# Reading an antibody interface on a monooxygenase, one trial at a time

The target is an antibiotic biosynthesis monooxygenase from a Betaproteobacteria bacterium, a member of a family named for enzymes that oxidise antibiotic precursors. The binder is an antibody Fv, and its two chains carry the prefixes H: (heavy) and L: (light). Structures and outcomes alike are computed here, not measured, and only experiments could confirm them.

Target sequence: MIIFSLSVVVPKSRRGDLLHTVGALLGPTRVVPGCTGCRLYTDYENLNAFTLVEEWTSQAALDQHLASDAYKTLVGAIELSAEPPRVQFDTVAERAGLEVFAAARR

Starting design: VH: EVQLQQSGPELVRPGASMKISCKASGYTLTSNEMNWVKQSHGKNLEWIGLILTDFGFTSYNQKFKGKATLTVDKSSSTAYMELLSLTSEDSAVYYCARLVFDYYTDSSSFYWGQGTTLTVSS VL: QAVVTQESALTTSPGETVTLTCRSSTGAITDDTGVNWVQEKPDHLFTGLIGGDNNRAPGVPARFSGSLIGDKAALTITGAQTEDEAIYFCALFIALKWVFGGGTKLTVL

A model of the two together, with the target as the first chain:
Amino acid sequence: MIIFSLSVVVPKSRRGDLLHTVGALLGPTRVVPGCTGCRLYTDYENLNAFTLVEEWTSQAALDQHLASDAYKTLVGAIELSAEPPRVQFDTVAERAGLEVFAAARR
Amino acid sequence: EVQLQQSGPELVRPGASMKISCKASGYTLTSNEMNWVKQSHGKNLEWIGLILTDFGFTSYNQKFKGKATLTVDKSSSTAYMELLSLTSEDSAVYYCARLVFDYYTDSSSFYWGQGTTLTVSS
Amino acid sequence: QAVVTQESALTTSPGETVTLTCRSSTGAITDDTGVNWVQEKPDHLFTGLIGGDNNRAPGVPARFSGSLIGDKAALTITGAQTEDEAIYFCALFIALKWVFGGGTKLTVL
């Protein structure tokens, strides 16, 4: 499993266009084979900061997505960032859920 | 100071293709949004498209997709617009317009080239 | 496709305050919409006036200001001068594309 994260900070005057453009990518991305999640977040402490998080079953599925029309939208968002964007690709070694809280009780 | 120098006026035949150049001075194109605008007879401005130089991102007015192609040569600080399959309706003045954006102050301004007159003969 | 609408012509006098407006077909113009104002003087002389969060470009006289009025963007010239006679365009950045209005011809008599 691969997690792709893209964080950008945009000027207030570009915020509406960024949200519309990246927001429109979310639905189409969720139906791509190998995508297990796609969400756009706003930073509570900075309304101009946004993070796109995508989850992929394999590197091959992610690579195919990045070679698609989604590339232009992602590059456009990167180019609009007021600060250097943060781009991360994380390979998930282990994933745990609510059971972690049950284990911590003891 | 930003200055934009466009190529000179052109007289072309229908069906031809042509390329307009826009050379930037005072700045390199590697940090700029370059726009292209058509002004037909009268006052109308039509935005054709833009190119961002860092990753080569392009965005076009749907009306000009297939008509216009935007490129940049970073080594010469020159942007280009190629127009294909010219007709008399393409006769106009074409401008390059650089958007300079200051993200810290959230301010921006367009800096305009002198224009390139294109005449497509009948 | 978005359409940007401006008054076709306005007339004012030296010393008067005049306001030009700009409307988007896609909805109200808000503070997170990029609005640029551009002046065209004779001989195709284009000058960027206002951009970003309604900020004046360097060297633009203080009599020019940008604002929001209701659901529209506005350019106000406080104390118009005869050299302000020009065509004024607004441009909006929508879905990674610029959309220019039809322009307002301002006459100063």

Numbering simply runs along each chain as shown, not by an antibody scheme.

The site is formed by two stretches of the target. One runs from Pro11 to Thr21 and is rich in positive charge, with Lys12, Arg14 and Arg15, though Asp17 is acidic. The other runs from Lys72 to Glu83 and mixes small or greasy residues, such as Val75, Ala77 and Leu80, with the acidic Glu79. Each trial changes the best design so far, called the reference.

## Trial 1: H:F55W, H:Y103R and L:D31E

The substitutions are H:F55W in CDR-H2, H:Y103R in CDR-H3 and L:D31E in CDR-L1. Together they are far inferior by the score, and the reference stands. In it, H:Phe55 lies against target Val75, Ile78 and Glu79, H:Tyr103 covers Pro11 and Ala82, and L:Asp31 touches Lys12. The variant has no trustworthy placement on the target, so its new contacts are unknown. One likely factor is H:Y103R, which puts a charge where an aromatic ring met nonpolar Pro11 and Ala82, but the trial cannot separate the three.

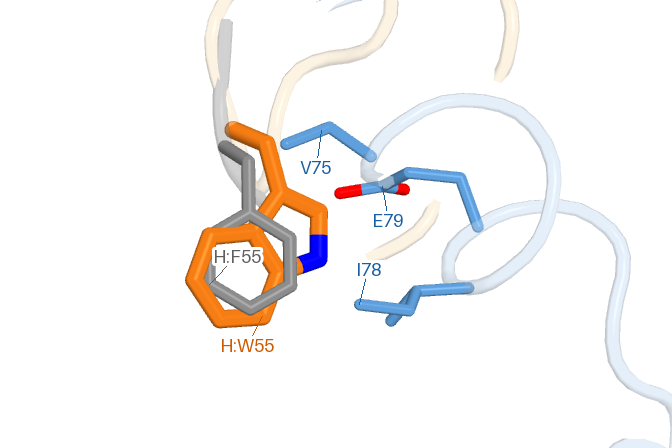
H:F55W near target Val75, Ile78 and Glu79, with the old side chain gray, the new one orange and target residues blue, the variant laid onto the earlier design's pose. The close-ups each come from a single predicted structure, whose polar contacts are dashed; a bond that most other predictions lack is treated as absent in the text.

## Trial 2: H:L52P

This single substitution in CDR-H2 is expected to make a much weaker binder, so it is not kept. H:Leu52 rests on target Glu79 in the reference. With proline the predicted complex is too uncertain to read. Proline is smaller than leucine and stiffens the backbone, which may disturb the loop as well as the contact.

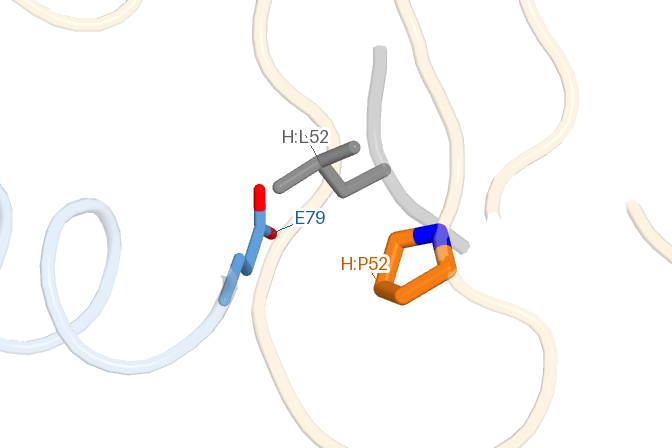
H:L52P beside target Glu79.

## Trial 3: L:F93D, L:I94V and L:L96I

All three substitutions sit in CDR-L3. Predicted binding is far weaker, and the reference is unchanged. There, L:Phe93 packs against target Arg14 and Asp17, L:Ile94 only grazes Asp17, and L:Leu96 touches Thr21 while its backbone hydrogen-bonds to Asp17. No reliable pose shows what replaces these contacts. L:F93D is the most drastic swap, trading a large aromatic ring for a small acid, and may contribute most, though this trial does not isolate it.

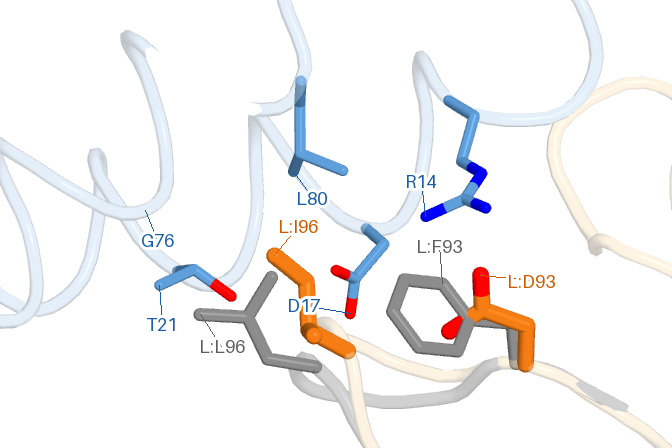
L:L96I and L:F93D near target Arg14, Asp17, Thr21, Gly76 and Leu80, laid onto the earlier design's pose.

## Trial 4: H:L52I, L:D32S and L:F93Y

One substitution falls in CDR-H2, one in CDR-L1 and one in CDR-L3. The combination is expected to hurt badly, and it is dropped. H:Leu52 touches target Glu79, L:Phe93 touches Arg14 and Asp17, and L:Asp32 lies against Arg15 and Gly16, with a backbone-to-backbone hydrogen bond to Gly16. The variant's own contacts cannot be trusted. L:D32S removes a negative charge beside Arg15, a plausible cost, but the blame remains shared.

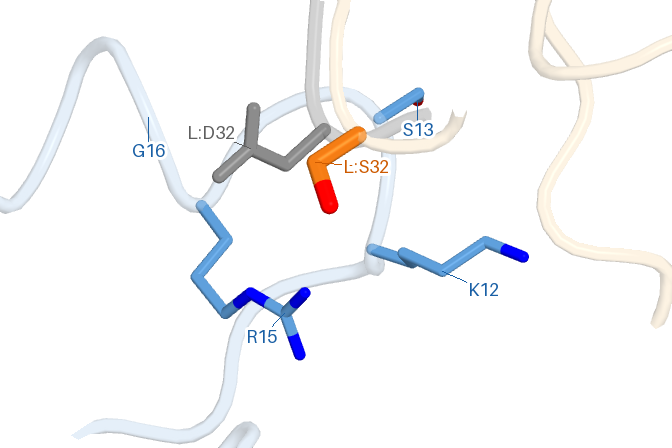
L:D32S near target Lys12, Ser13, Arg15 and Gly16, laid onto the earlier design's pose.

## Trial 5: H:F101Y, L:G52Q and L:I94S

These changes fall in CDR-H3, CDR-L2 and CDR-L3. By the score the variant is far inferior, leaving the reference in place. H:Phe101 packs on target Pro11 and Arg14, while L:Gly52 and L:Ile94 make only marginal contact with Ser13 and Asp17. The new arrangement is not predicted with confidence. L:G52Q adds a sizeable polar side chain where there was none, so crowding is possible, but no single substitution can be held responsible.

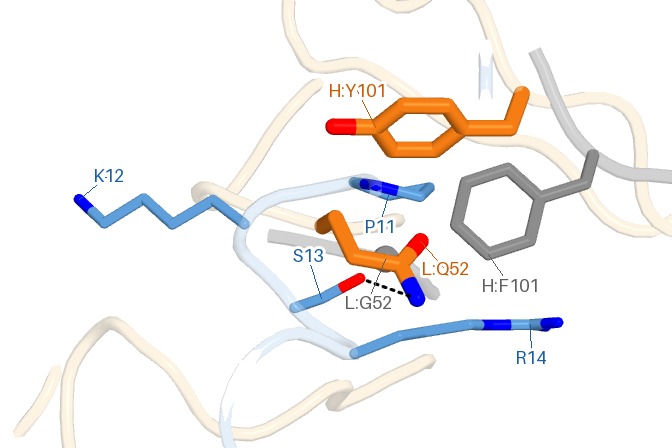
H:F101Y and L:G52Q near target Pro11, Lys12, Ser13 and Arg14.

## Trial 6: H:D106H

A lone substitution in CDR-H3, this is expected to be a much weaker binder and is not carried forward. H:Asp106 is a busy residue in the reference: it packs on target Pro11, and its side chain hydrogen-bonds to Ser13 and to the backbone of Lys12 and Ser13. With histidine, no dependable pose emerges. Histidine is bulkier and lacks aspartate's negative charge, so it probably cannot stand in for that compact acid.

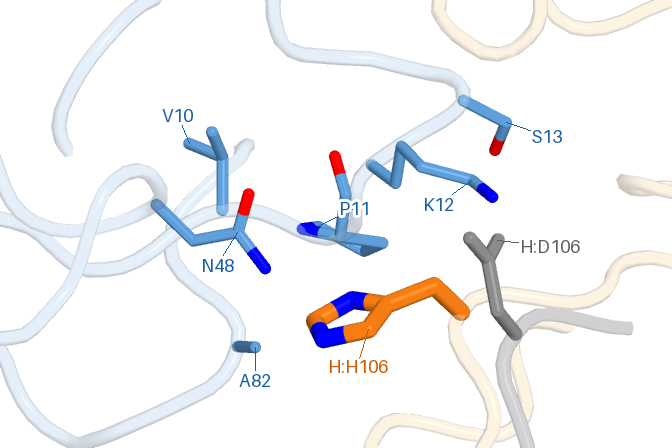
H:D106H near target Val10, Pro11, Lys12, Ser13, Asn48 and Ala82, laid onto the earlier design's pose.

## Trial 7: H:E33P, L:G34T and L:D53S

The three substitutions lie in CDR-H1, CDR-L1 and CDR-L2. Predicted binding drops sharply, and the reference holds. In it, H:Glu33 forms a salt bridge with target Arg14, L:Gly34 shares a backbone-to-backbone hydrogen bond with Ser13, and L:Asp53 skims Lys12 and Ser13. The variant's interface is left unresolved. Two acids vanish from a positively charged stretch, which may well matter, although the glycine change is tangled up with them.

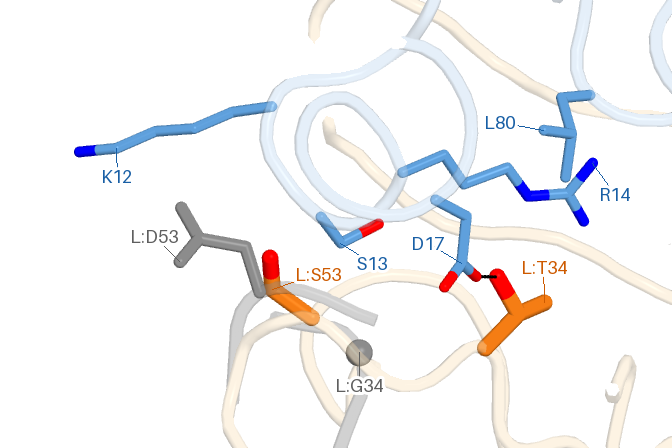
L:G34T and L:D53S near target Lys12, Ser13, Arg14, Asp17 and Leu80.

## Trial 8: L:F93D

Here the CDR-L3 change from trial 3 is tried alone. It is again far inferior by the score, and the reference stays. L:Phe93 packs on target Arg14 and Asp17, and no confident placement survives its loss. The acid gives up the ring's broad surface and adds a negative charge near Asp17, a likely reason for the result. This substitution is therefore expected to be damaging without any partner.

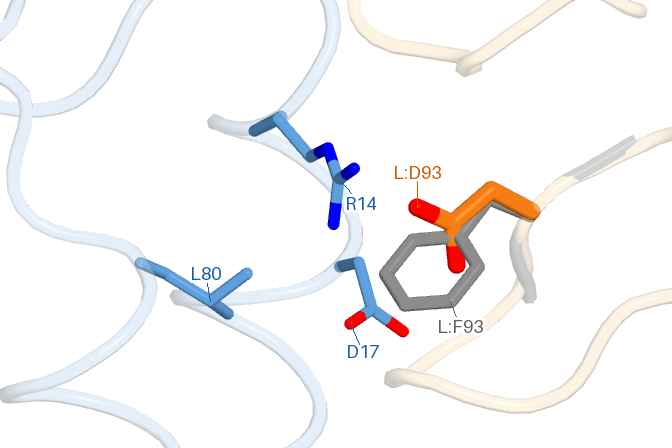
L:F93D near target Arg14, Asp17 and Leu80, laid onto the earlier design's pose.

## Trial 9: H:D54K

This CDR-H2 substitution is superior by the score and becomes the new reference. H:Asp54 sits near target Glu79, so two negative charges face each other. H:Lys54 packs on Glu79 instead, and replacing repulsion with attraction is the probable benefit. Nearby, H:Glu33, H:Leu50 and H:Phe57 all gain contact with Leu80.

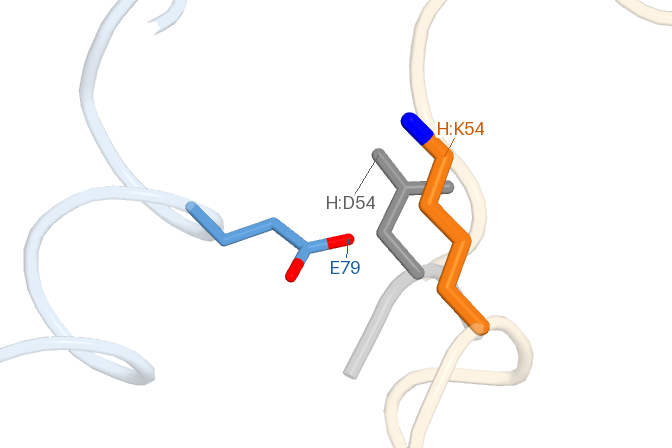
H:D54K beside target Glu79.

## Trial 10: H:Y103K, L:G34P and L:D53N

Substitutions in CDR-H3, CDR-L1 and CDR-L2 are combined on the new reference. The result is expected to be a weaker binder, so H:D54K remains the only change kept. H:Tyr103 now covers target Pro11, Ser81, Ala82 and Glu83, and its side chain hydrogen-bonds to the backbone of Glu79; H:Lys103 holds nothing steadily. L:Asn53 loses the salt bridge that L:Asp53 makes with Lys12, as expected for an uncharged side chain. L:Pro34 touches Ser13 but lacks glycine's backbone hydrogen bond. New backbone hydrogen bonds from H:Thr53, H:Lys54 and H:Phe55 to Glu79 do not make up the difference, and the Leu80 contacts gained in trial 9 disappear.

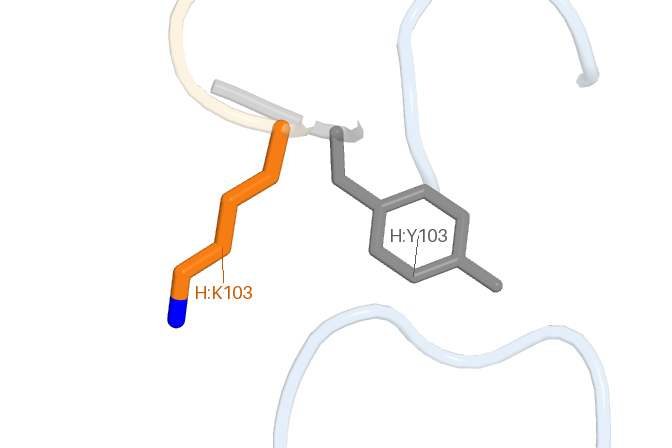
H:Y103K, with the old binder laid onto the new pose and no target residue close enough to be drawn.

## Trial 11: H:E33Y, L:D31K and L:A95Y

These substitutions occupy CDR-H1, CDR-L1 and CDR-L3. Predicted binding is far weaker, and the reference does not move. H:Glu33 touches target Leu80, L:Asp31 packs on Lys12 and pairs with Arg15, and the backbone of L:Ala95 hydrogen-bonds to Asp17. What the variant does instead cannot be read with confidence. L:D31K brings a positive charge towards Lys12 and Arg15, so repulsion is a fair suspicion, but only one of three.

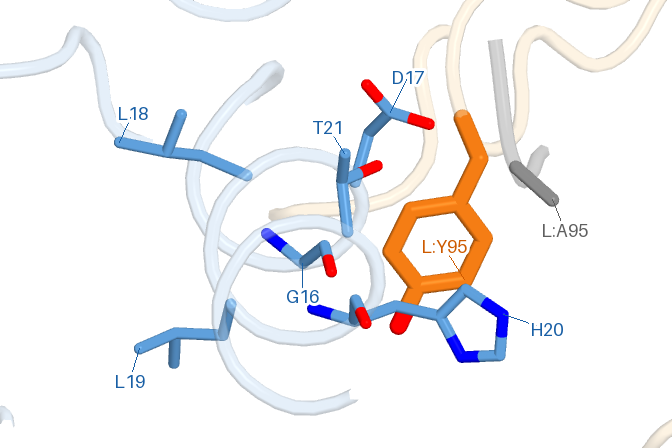
L:A95Y near target Gly16, Asp17, Leu18, Leu19, His20 and Thr21, laid onto the earlier design's pose.

## Trial 12: H:F55R, H:F101R and L:T33I

Changes in CDR-H2, CDR-H3 and CDR-L1 arrive together. As a set they are expected to help, and all three join the reference. H:Phe55 touched target Glu79; H:Arg55 packs on Val75 and forms a salt bridge with Glu79, a natural match of opposite charges. H:Arg101 still packs on Arg14 despite the like charge, gives up Pro11, and its side chain hydrogen-bonds to the backbone of Leu80. L:Ile33, like the threonine before it, merely brushes Ser13. Elsewhere L:Asp32 gains a salt bridge with Arg15, while L:Asp31 loses its contacts with Lys12 and Arg15, and L:Leu96 its backbone hydrogen bond to Asp17. The credit cannot be divided among the three.

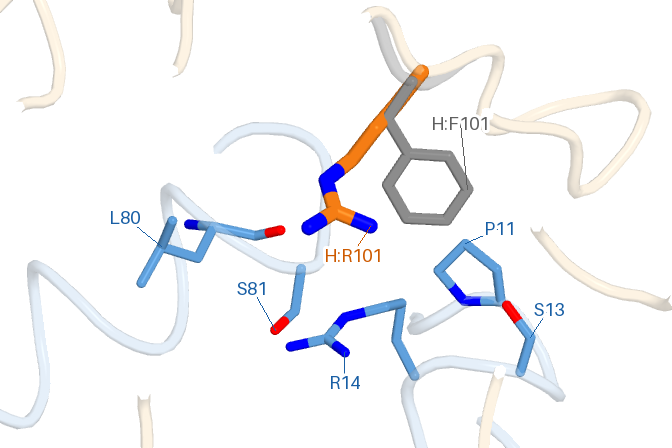
H:F101R near target Pro11, Ser13, Arg14, Leu80 and Ser81.

## Trial 13: H:V100E

This CDR-H3 substitution leaves predicted binding about the same, and it is not adopted. Neither H:Val100 nor H:Glu100 holds steady contact with the target, which fits the flat result. H:Asn32 does pick up a hydrogen bond to target Glu79, without a visible gain in the score.

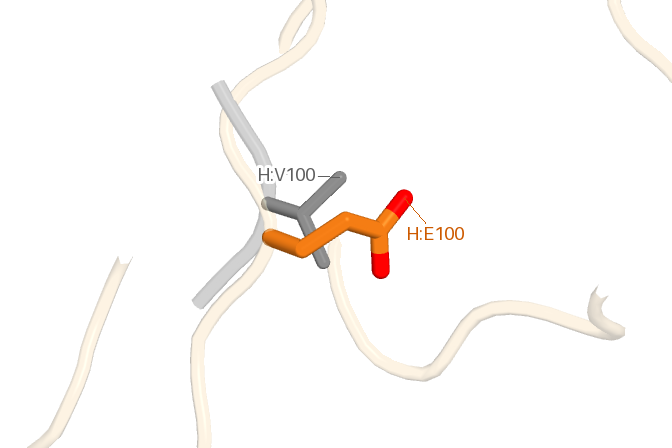
H:V100E, with no target residue close enough to be drawn.

## Trial 14: H:R55H, L:D31W and L:L96N

The trio spans CDR-H2, CDR-L1 and CDR-L3. It is far inferior by the score and is set aside. In the reference, H:Arg55 packs on target Val75 and pairs with Glu79, L:Asp31 makes slight contact with Lys12 and Arg15, and L:Leu96 packs on Thr21 and Ala77. The replacement contacts are too uncertain to describe. Histidine usually carries less positive charge than arginine, so a weaker match to Glu79 may play a part alongside the other two changes.

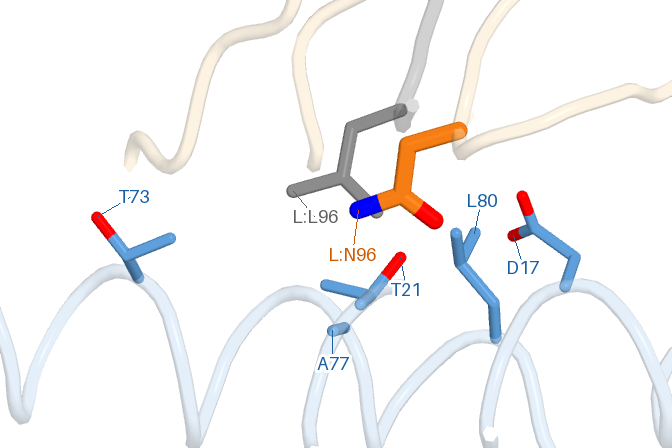
L:L96N near target Asp17, Thr21, Thr73, Ala77 and Leu80.

## Trial 15: L:K97Q

This substitution in CDR-L3 makes essentially no difference to predicted binding, and the reference is retained. L:Lys97 has no steady contact with the target, and neither does L:Gln97. Losing a positive charge here seems to matter little, presumably because nothing on the target relies on it.

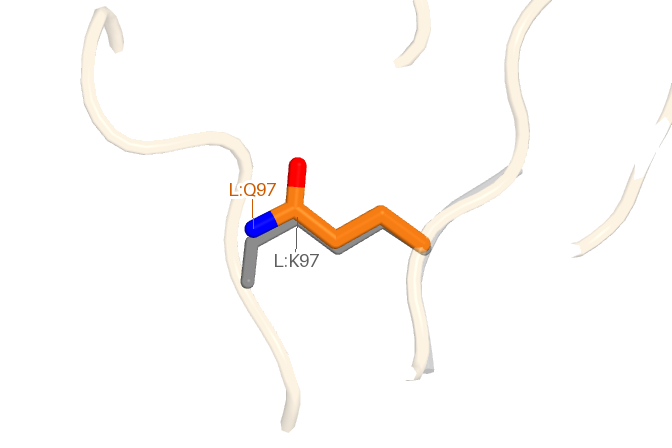
L:K97Q, with no target residue close enough to be drawn.

## Trial 16: L:I33V

In CDR-L1, this change is level with the reference by the score and is not taken up. L:Ile33 just reaches target Ser13; L:Val33 lightly touches Lys12 and Ser13. Both side chains are nonpolar and close in size, so a similar prediction is unsurprising.

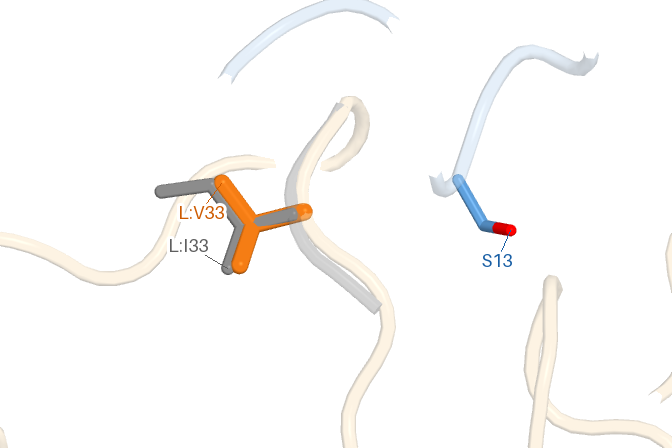
L:I33V beside target Ser13.

## Trial 17: L:A95G

This CDR-L3 substitution is expected to be a weaker binder, and the reference stays as it was. The backbone of residue 95 hydrogen-bonds to target Asp17 with either alanine or glycine. The side chain shrinks, but the listed contacts do not explain the decline.

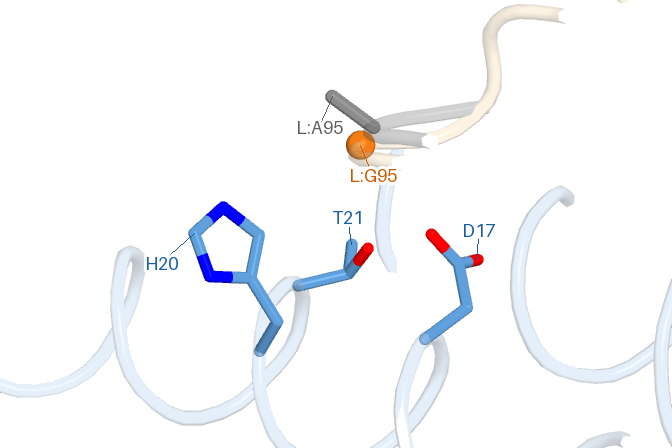
L:A95G near target Asp17, His20 and Thr21.

## The best design

The best design overall is the reference set in trial 12: the starting design plus H:D54K, H:F55R, H:F101R and L:T33I. Its predicted binding is far stronger than the starting design's, and its modelled interface is moderately confident.

Best design: VH: EVQLQQSGPELVRPGASMKISCKASGYTLTSNEMNWVKQSHGKNLEWIGLILTKRGFTSYNQKFKGKATLTVDKSSSTAYMELLSLTSEDSAVYYCARLVRDYYTDSSSFYWGQGTTLTVSS VL: QAVVTQESALTTSPGETVTLTCRSSTGAITDDIGVNWVQEKPDHLFTGLIGGDNNRAPGVPARFSGSLIGDKAALTITGAQTEDEAIYFCALFIALKWVFGGGTKLTVL

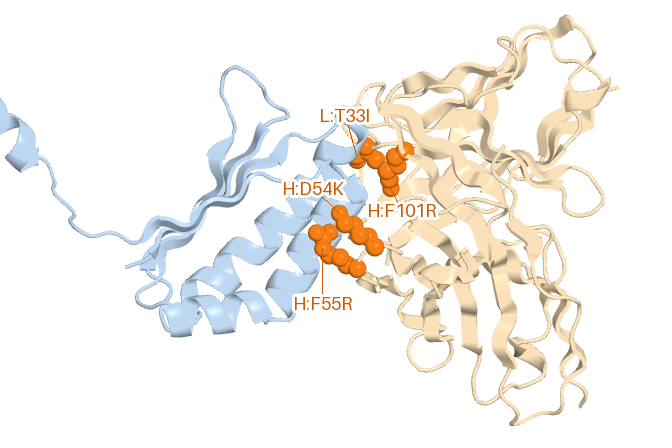
The whole final complex, with the target pale blue, the binder pale orange and the side chains that differ from the start as orange spheres.

## What this target wants from a binder

The predictions favor positive charge in CDR-H2 facing Glu79. Lysine at H:54 is supported on its own; arginine at H:55 makes a sensible salt bridge, but was tested only with partners. H:Arg101 shares that doubt, since it sits near the like-charged Arg14.

Around Lys12, Arg14 and Arg15, the predictions favor acids on the binder. H:Asp106 has the clearest support, because histidine alone is expected to be very costly. L:Asp32 and L:Asp53 pair with Arg15 and Lys12 in the best design, yet their replacements were tried only in combinations.

An aromatic ring suits L:93, where aspartate alone fares far worse. H:Tyr103 also looks worth keeping: both trials that put a positive charge there are predicted to be weaker, though never in isolation. Leucine is the safer choice at H:52, with proline clearly disfavored, and probably at L:96 too. At L:95, alanine is preferred to glycine, for reasons the contacts do not show.

H:100, L:97 and L:33 tolerate the single changes tried, so they offer little leverage on predicted binding. What to avoid is an acid facing Glu79, the loss of the ring at L:93, and disruption of the compact acid at H:106.